# Mutating a nanobody against a bacterial phosphoribosyltransferase

The target is a bacterial phosphoribosyltransferase. Its site combines loops, which mix hydrophobic and acidic side chains, with a largely nonpolar surface formed by neighboring strands and helices. All structures and changes in binding described here are computational predictions, not experimental observations.

Target sequence: MDIERIKLFKDRKEAGIKLANILSKYKSQENILILALPRGGVPVAFEVAKSLKTTLDVFITRKLRFPDNPELAVGALAENGEIFLNKDLIDYCPDNYLEEETSFQKEEIKRRQILYRDGKGLPSFIGKDVILIDDGIATGATMIATIHALRASGIKKLIIALPVAPPGIVKELNKLADELVIIYTPSPFLAVGEHYQDFRQVSDDEVKEYLEEAKTIDQFHKEVRL

Starting nanobody: QVQLVESGGALVQPGGSLRLSCAASGFTFNSISFRWYRQAPGKEREWVAGIIIGSTMTKYEDSVKGRFTISRDDARNTVYLQMNSLKPEDTAVYYCAKIAVIYFFGPKIYWGQGTQVTVSS

The two are predicted to dock like this:
């Protein structure tokens, strides 16, 4: 297979700019909240929030990993305390493994909450139209857990927006969202990063920088809006 | 399109051995395991063994523990069932299955066409 035919985006910035163009109908709407799945979703969501002149935040969800294959998810843990389990994998786990993995991921969620929000809790999502963004979907575990956690939090409307996802998840995501935007659904689907020319890891410091810059931009727009 | 092709079914004497193969092809989103099932004449299909993709974790139905071994070759996307100490009650059509999970929407099962195993003198 020609690898150049697989690369769909230069980087997450390009993906975010393209995604923002598709979402232009949401520009400057008061009730919109852009939520990114950290870390890789943040640079994409930043470009969308900047273009639409809307608020950017994160939503922290962690995969509960299978013991000897961390690519598999036995479940997911959302920062609001919601936990989602795959019964078809749990029976294969050693005794006490799920308790240990859950505890480990809870600590990672706390670490990220402190770093990205200075220890402050989740804002209220009640009545918001949420645009949920990641840089792509591979298995869907964290995305689907996030969707359910947001629905439990009283959001008004859910828009899922992704640069790339496997064709096989599209029908199921459509059932979960009020609107679904996916730029490309390549077949065959490879790992998310294989569809980007530049897919460097996004650091915690970079996430914090994007969030601070987005706050500055958002505050400016609110102050000049008369 | 996902395809599963079983082979290796045969007529064998009690106490004998067989090795079944299941060659998988096609693109599968979010696959978690391969399983073997069997269906004896006049009975419902029953689970026999399972192996987690990318893992050494396996499970077996009680009546086959110690006699059957599930294994796989990840590079060739092929699953095996080694059946030793075969008994007449092991006579069945054996089906390979690939299990995919999309959370909150029950498992999707991709079935092979089956291979006949007959254990008789």
């Amino acid at each position: 297979m020609d690898i150049e035919r697989i690369k769909l985006f230069k980087d997450r910035k390009e993906a975010g700019i393209k995604l923002a163009n598709i979402l232009s109908k949401y520009k400057s709407q008061e009730n919109i909240l852009i939520l990114a799945l950290p870390r890789g979703g943040v640079p994409v969501a930043f470009e969308v929030a900047k273009s639409l002149k809307t608020t950017l935040d994160v939503f922290i969800t962690r995969k509960l990993r299978f013991p000897d294959n961390p690519e598999l998810a036995v479940g997911a843990l959302a920062e609001n305390g919601e936990i989602f389990l795959n019964k078809d994998l749990i029976d294969y786990c050693p005794d006490n493994y799920l308790e240990e993995e859950t505890s480990f991921q809870k600590e990672e969620i706390k670490r990220r909450q402190i770093l990205y929000r200075d220890g402050k809790g989740l804002p209220s999502f009640i009545g918001k139209d949420v645009i949920l963004i990641d840089d792509g979907i591979a298995t869907g575990a964290t995305m689907i857990a996030t969707i359910h956690a947001l629905r439990a939090s009283g959001i008004k409307k859910l828009i899922i927006a992704l640069p790339v996802a496997p064709p096989g998840i599209v029908k199921e995501l459509n059932k979960l969202a009020d609107e679904l935007v996916i730029i490309y659904t390549p077949s065959p689907f490879l790992a998310v990063g294989e569809h980007y020319q530049d897919f460097r890891q996004v650091s915690d410091d970079e996430v914090k920088e994007y969030l601070e810059e987005a706050k500055t931009i958002d505050q400016f727009h609110k102050e000049v809006r008369l | 399109q996902v395809q599963l092709v079983e082979s290796g079914g045969a007529l064998v004497q009690p106490g004998g051995s067989l090795r079944l193969s299941c060659a998988a092809s096609g693109f599968t989103f979010n696959s978690i395991s391969f399983r073997w099932y069997r269906q004896a004449p006049g009975k419902e299909r029953e689970w026999v063994a399972g192996i987690i993709i990318g893992s050494t974790m396996t499970k077996y139905e009680d009546s086959v523990k110690g006699r059957f071994t599930i294994s796989r070759d990840d590079a060739r996307n092929t699953v095996y069932l080694q059946m030793n100490s075969l008994k007449p009650e092991d006579t069945a059509v054996y089906y390979c299955a690939k299990i995919a999970v999309i959370y909150f929407f029950g498992p999707k099962i991709y079935w092979g066409q089956g291979t006949q195993v007959t254990v008789s003198s």

Residues are numbered sequentially along each chain, not by an antibody scheme. All three binding loops of the nanobody reach the site. CDR1 lies against target Leu89, Thr139 and Pro166; CDR2 meets target Phe66, Asp68 and Tyr92; and CDR3 touches target Phe84, Ile144 and Glu172.

## T56L

The T56L design scores below the starting nanobody, which is retained. Binder Thr56, in CDR2, hydrogen-bonds to target Asp68 through both its backbone and its side chain. The mutant cannot be placed reliably, but leucine has no hydroxyl and is probably a poorer neighbor for a carboxylate.

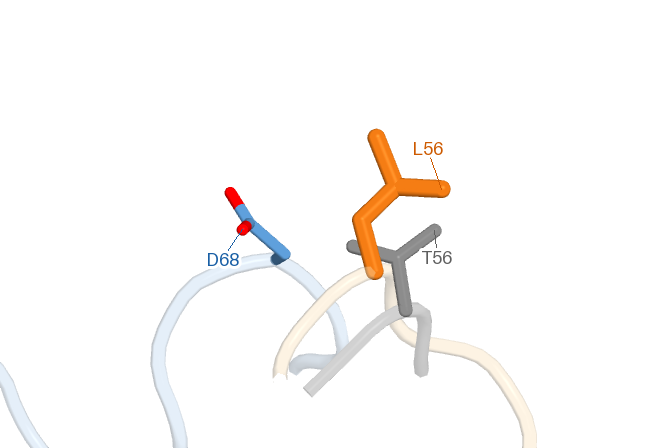
T56L beside target Asp68, with the old side chain in gray, the new one in orange and the target in blue. Throughout, dashed lines are the polar contacts of just the one model drawn; the discussion ignores those that don't recur across predictions.

## F29S

With F29S, predicted binding is reduced, so the starting design stays. The ring of binder Phe29, in CDR1, rests against target Ala138, Thr139, Pro166 and Ile169. Serine's contacts are uncertain, but so small and polar a residue is unlikely to cover this mostly nonpolar patch.

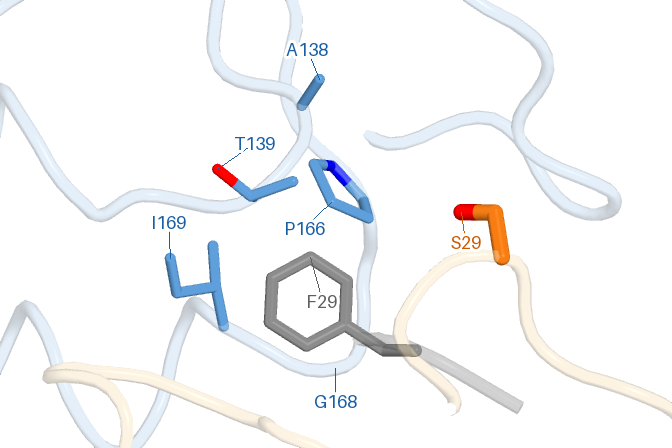
F29S laid onto the earlier design's pose, with target Ala138, Thr139, Pro166 and Ile169.

## R35T and F105L

Together, R35T and F105L are computed to be favorable, giving the best design so far. Binder Arg35 forms a salt bridge with target Asp88, whereas Thr35 makes no lasting contact. Binder Phe105 touches target Glu172 and Leu176, while Leu105 keeps only Glu172. Elsewhere, binder Lys59 now packs against target Asp91.

These changes, mostly losses, do not readily explain the gain, and neither mutation can be credited alone. Both are carried forward.

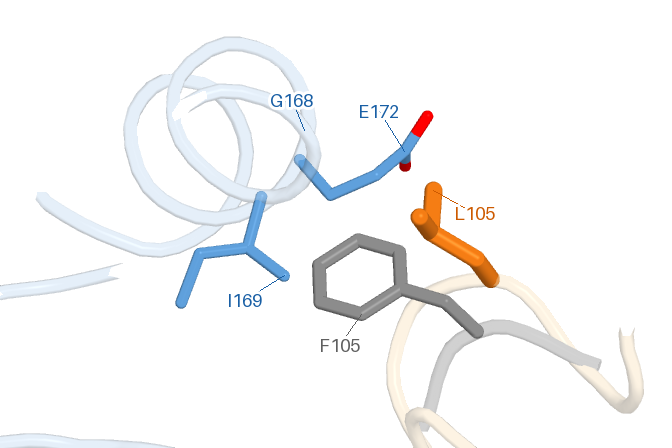
F105L near target Gly168, Ile169 and Glu172, with the old binder laid onto the new pose.

## M57Y

M57Y scores far below the best design so far and is discarded. Binder Met57, in CDR2, lies among target Phe66, Pro67, Asp68 and Pro94. Methionine is slender and flexible, and a rigid tyrosine ring may not fit the same space, although no dependable structure shows this.

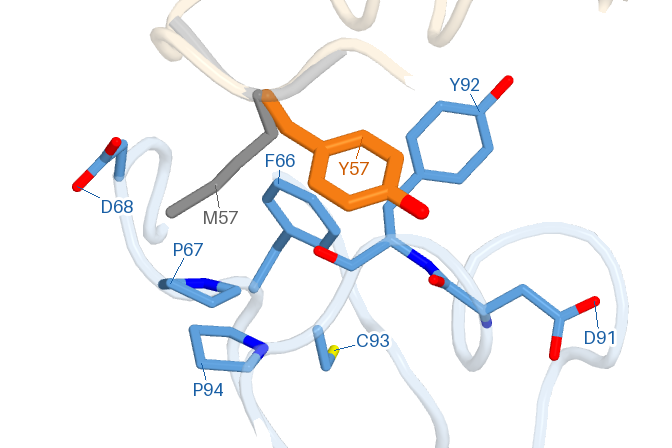
M57Y laid onto the earlier design's pose, with target Phe66, Pro67, Tyr92 and Pro94.

## Y103V

Computed binding goes down sharply with Y103V, so tyrosine stays. Binder Tyr103, in CDR3, packs against target Asn86, Thr139, Gly140 and Ala141. Its hydroxyl hydrogen-bonds to the backbone of target Ala73, and its own backbone pairs with that of target Thr139. The mutant's pose is unresolved, but valine lacks both the reach and the hydroxyl, a likely cause of the loss.

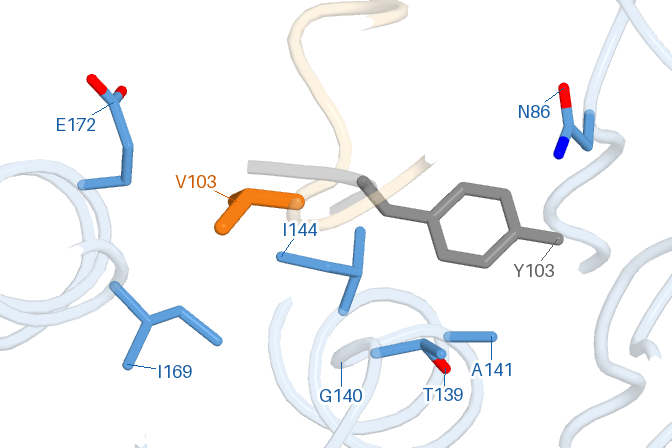
Y103V with target Asn86, Thr139, Gly140 and Ala141.

## G54S and M57R

The combination of G54S and M57R is computed to be strongly unfavorable and is dropped. Binder Gly54 only grazes target Asp68 and Asn69, and neither new side chain can be located with confidence. Arginine would bring charge between target Phe66 and the nearby prolines, while serine might restrict a loop shape that glycine allows. Either could be responsible.

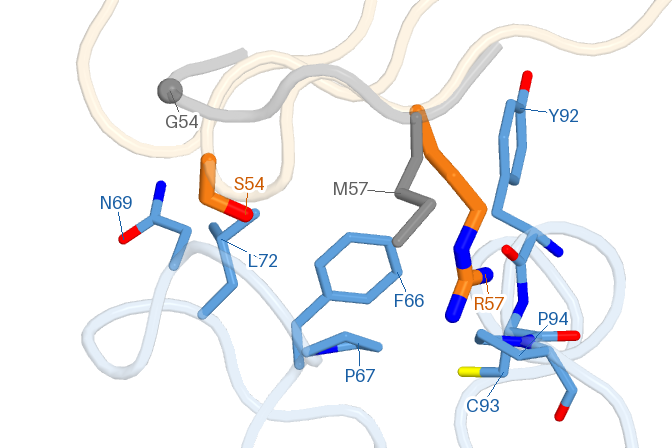
G54S and M57R laid onto the earlier design's pose, with target Phe66, Pro67, Asn69 and Pro94.

## M57Y and Y103V

When M57Y and Y103V are combined, the modelled interface deteriorates greatly, and neither is kept. No reliable pose emerges. The pair removes both the methionine against target Phe66 and the hydroxyl bonded to target Ala73. Each mutation is costly alone, and combining them brings no rescue.

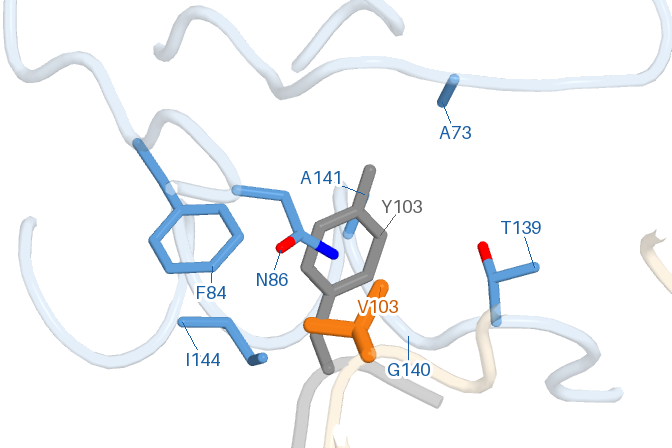
Y103V in the double mutant, with target Ala73, Phe84, Asn86 and Ala141.

## T58S

Predicted binding is greatly reduced by T58S, so threonine remains. Binder Thr58 makes only glancing contact with target Tyr92, and the mutant's placement is uncertain, so the contacts do not explain the loss. The methyl group that serine lacks may help support the shape of CDR2.

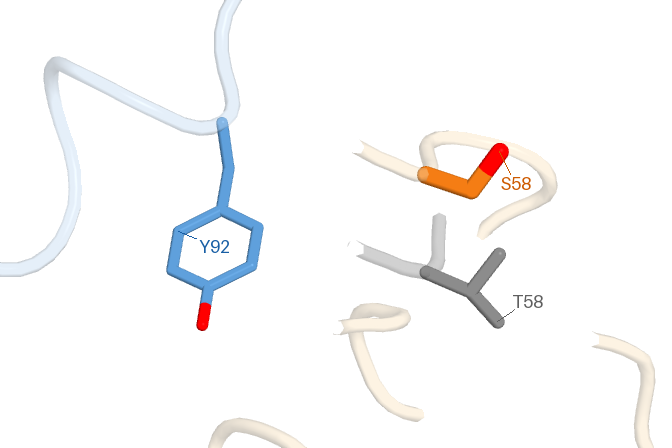
T58S beside target Tyr92.

## P107N

P107N scores far above the best design so far and is carried forward with R35T and F105L. Binder Pro107, in CDR3, simply rests against target Asp88, whereas Asn107 hydrogen-bonds to it. Elsewhere, binder Asn30 regains a hydrogen bond to the backbone of target Thr139, binder Phe104 picks up target Ala76, and binder Leu105 leaves target Glu172.

An amide donor suits a carboxylate, which plausibly explains part of the gain. Removing proline's backbone constraint may also let the loop settle differently.

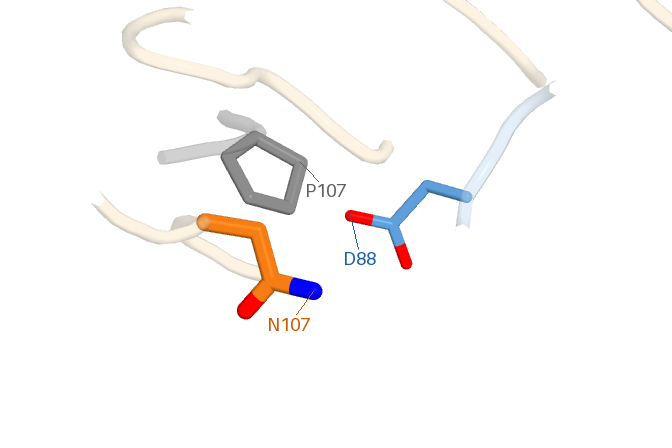
P107N beside target Asp88.

## M57Y with Asn107 in place

In this new background, M57Y sends computed binding steeply down and is set aside. Binder Met57 now touches target Tyr92 as well as Phe66, Pro67, Asp68 and Pro94. The tyrosine mutant again has no trustworthy pose, suggesting that the change in CDR3 makes no room for a ring here.

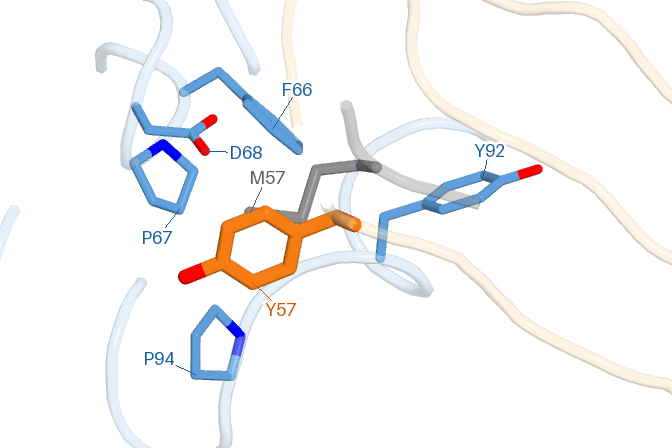
M57Y with target Phe66, Pro67, Asp68, Tyr92 and Pro94.

## N30S

N30S is computed to be highly unfavorable and is not kept. Binder Asn30, in CDR1, lies against target Thr139 and hydrogen-bonds to its backbone. Serine can also form hydrogen bonds, but may be too short to make this one; its position is not established.

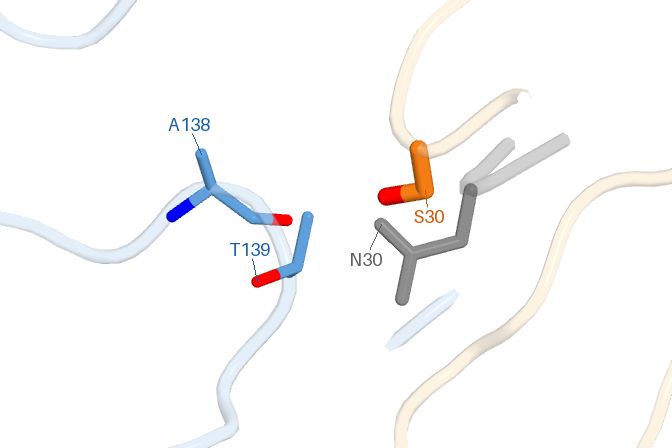
N30S beside target Ala138 and Thr139.

## I52L

With I52L, the modelled interface deteriorates markedly, and the mutation is discarded. Binder Ile52, in CDR2, sits against a hydrophobic cluster of target Phe66, Leu89 and Tyr92. The mutant cannot be positioned reliably. Since leucine matches isoleucine in size but branches farther from the backbone, shape is the likely problem.

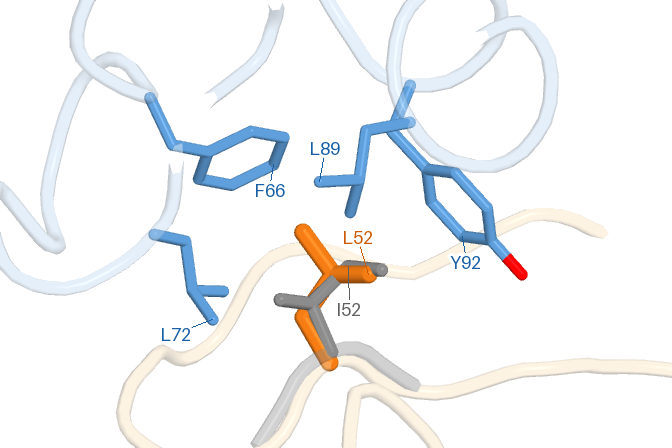
I52L laid onto the earlier design's pose, with target Phe66, Leu72, Leu89 and Tyr92.

## F29D

The F29D design scores far below the best design so far, so phenylalanine stays. Binder Phe29 covers target Thr139, Pro166, Gly168 and Ile169, while Asp29 holds no stable contact. Binder Tyr103 takes up much of that patch, but binder Asn30 loses target Thr139, and binder Ile32 loses target Asp88. Together with F29S, this suggests that the patch favors a large nonpolar side chain at position 29.

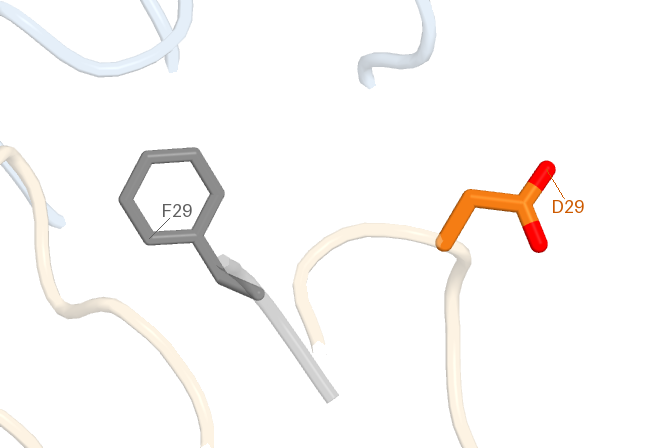
F29D with the old binder laid onto the new pose and no target residue near enough to draw.

## I32L

Predicted binding is much reduced with I32L, which is dropped. Binder Ile32, in CDR1, contacts target Asp88 and Leu89, while leucine's contacts remain undetermined. As at position 52, moving the branch point may spoil a close fit even though hydrophobic character is preserved.

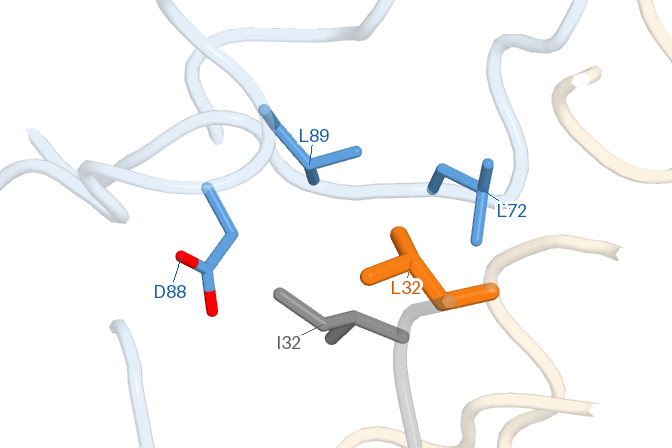
I32L with target Leu72, Asp88 and Leu89.

## I52V

Computed binding goes up with I52V, and the mutation is kept. Binder Val52 retains isoleucine's contacts with target Phe66, Leu89 and Tyr92, and binder Phe104 gains contact with target Asn86. Unlike leucine, valine preserves the branch at the β-carbon. It may therefore keep the local fit while its smaller size lets the interface settle more closely.

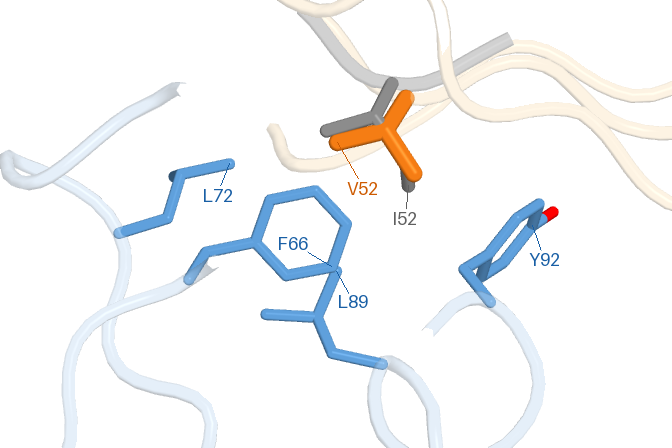
I52V with target Phe66, Leu72, Leu89 and Tyr92.

## The design with R35T, I52V, F105L and P107N

The best design overall carries these four mutations. It scores far above the starting nanobody, and its interface is predicted with confidence.

Final nanobody: QVQLVESGGALVQPGGSLRLSCAASGFTFNSISFTWYRQAPGKEREWVAGIVIGSTMTKYEDSVKGRFTISRDDARNTVYLQMNSLKPEDTAVYYCAKIAVIYFLGNKIYWGQGTQVTVSS

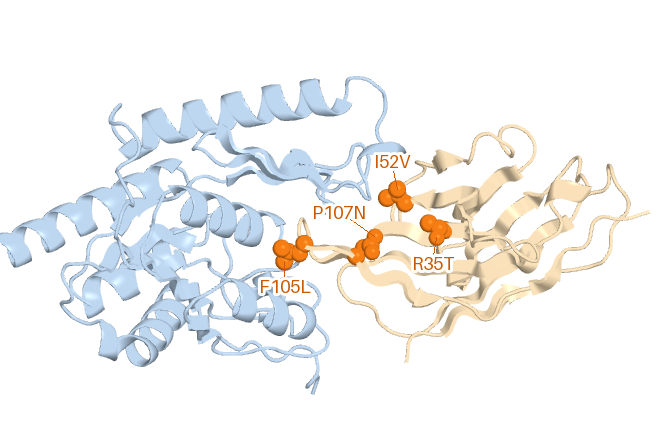
The final complex, with the target in pale blue, the binder in pale orange and the mutated side chains as orange spheres.

## What this target wants from a binder

In CDR1, the predictions favor a large nonpolar residue at position 29 against target Pro166 and Ile169, asparagine at 30 to reach the backbone of target Thr139, and isoleucine at 32 beside target Leu89. In CDR2, they favor a small β-branched residue at 52 and flexible methionine at 57 around target Phe66 and Tyr92, with a hydroxyl at 56 for target Asp68.

In CDR3, they favor tyrosine at 103 to reach the backbone of target Ala73, and a hydrogen-bond donor at 107 for target Asp88. Binder Phe104 packs broadly around target Phe84 and Ile144, although no mutation tests it. The salt bridge from binder Arg35 appears dispensable, at least alongside F105L.

The predictions disfavor small polar or acidic residues at binder position 29, leucine at 56, tyrosine and possibly arginine at 57, and valine at 103. Even the conservative mutations N30S, I32L, I52L and T58S carry large computed penalties, so this site appears to select for side-chain length and branching as well as chemical class.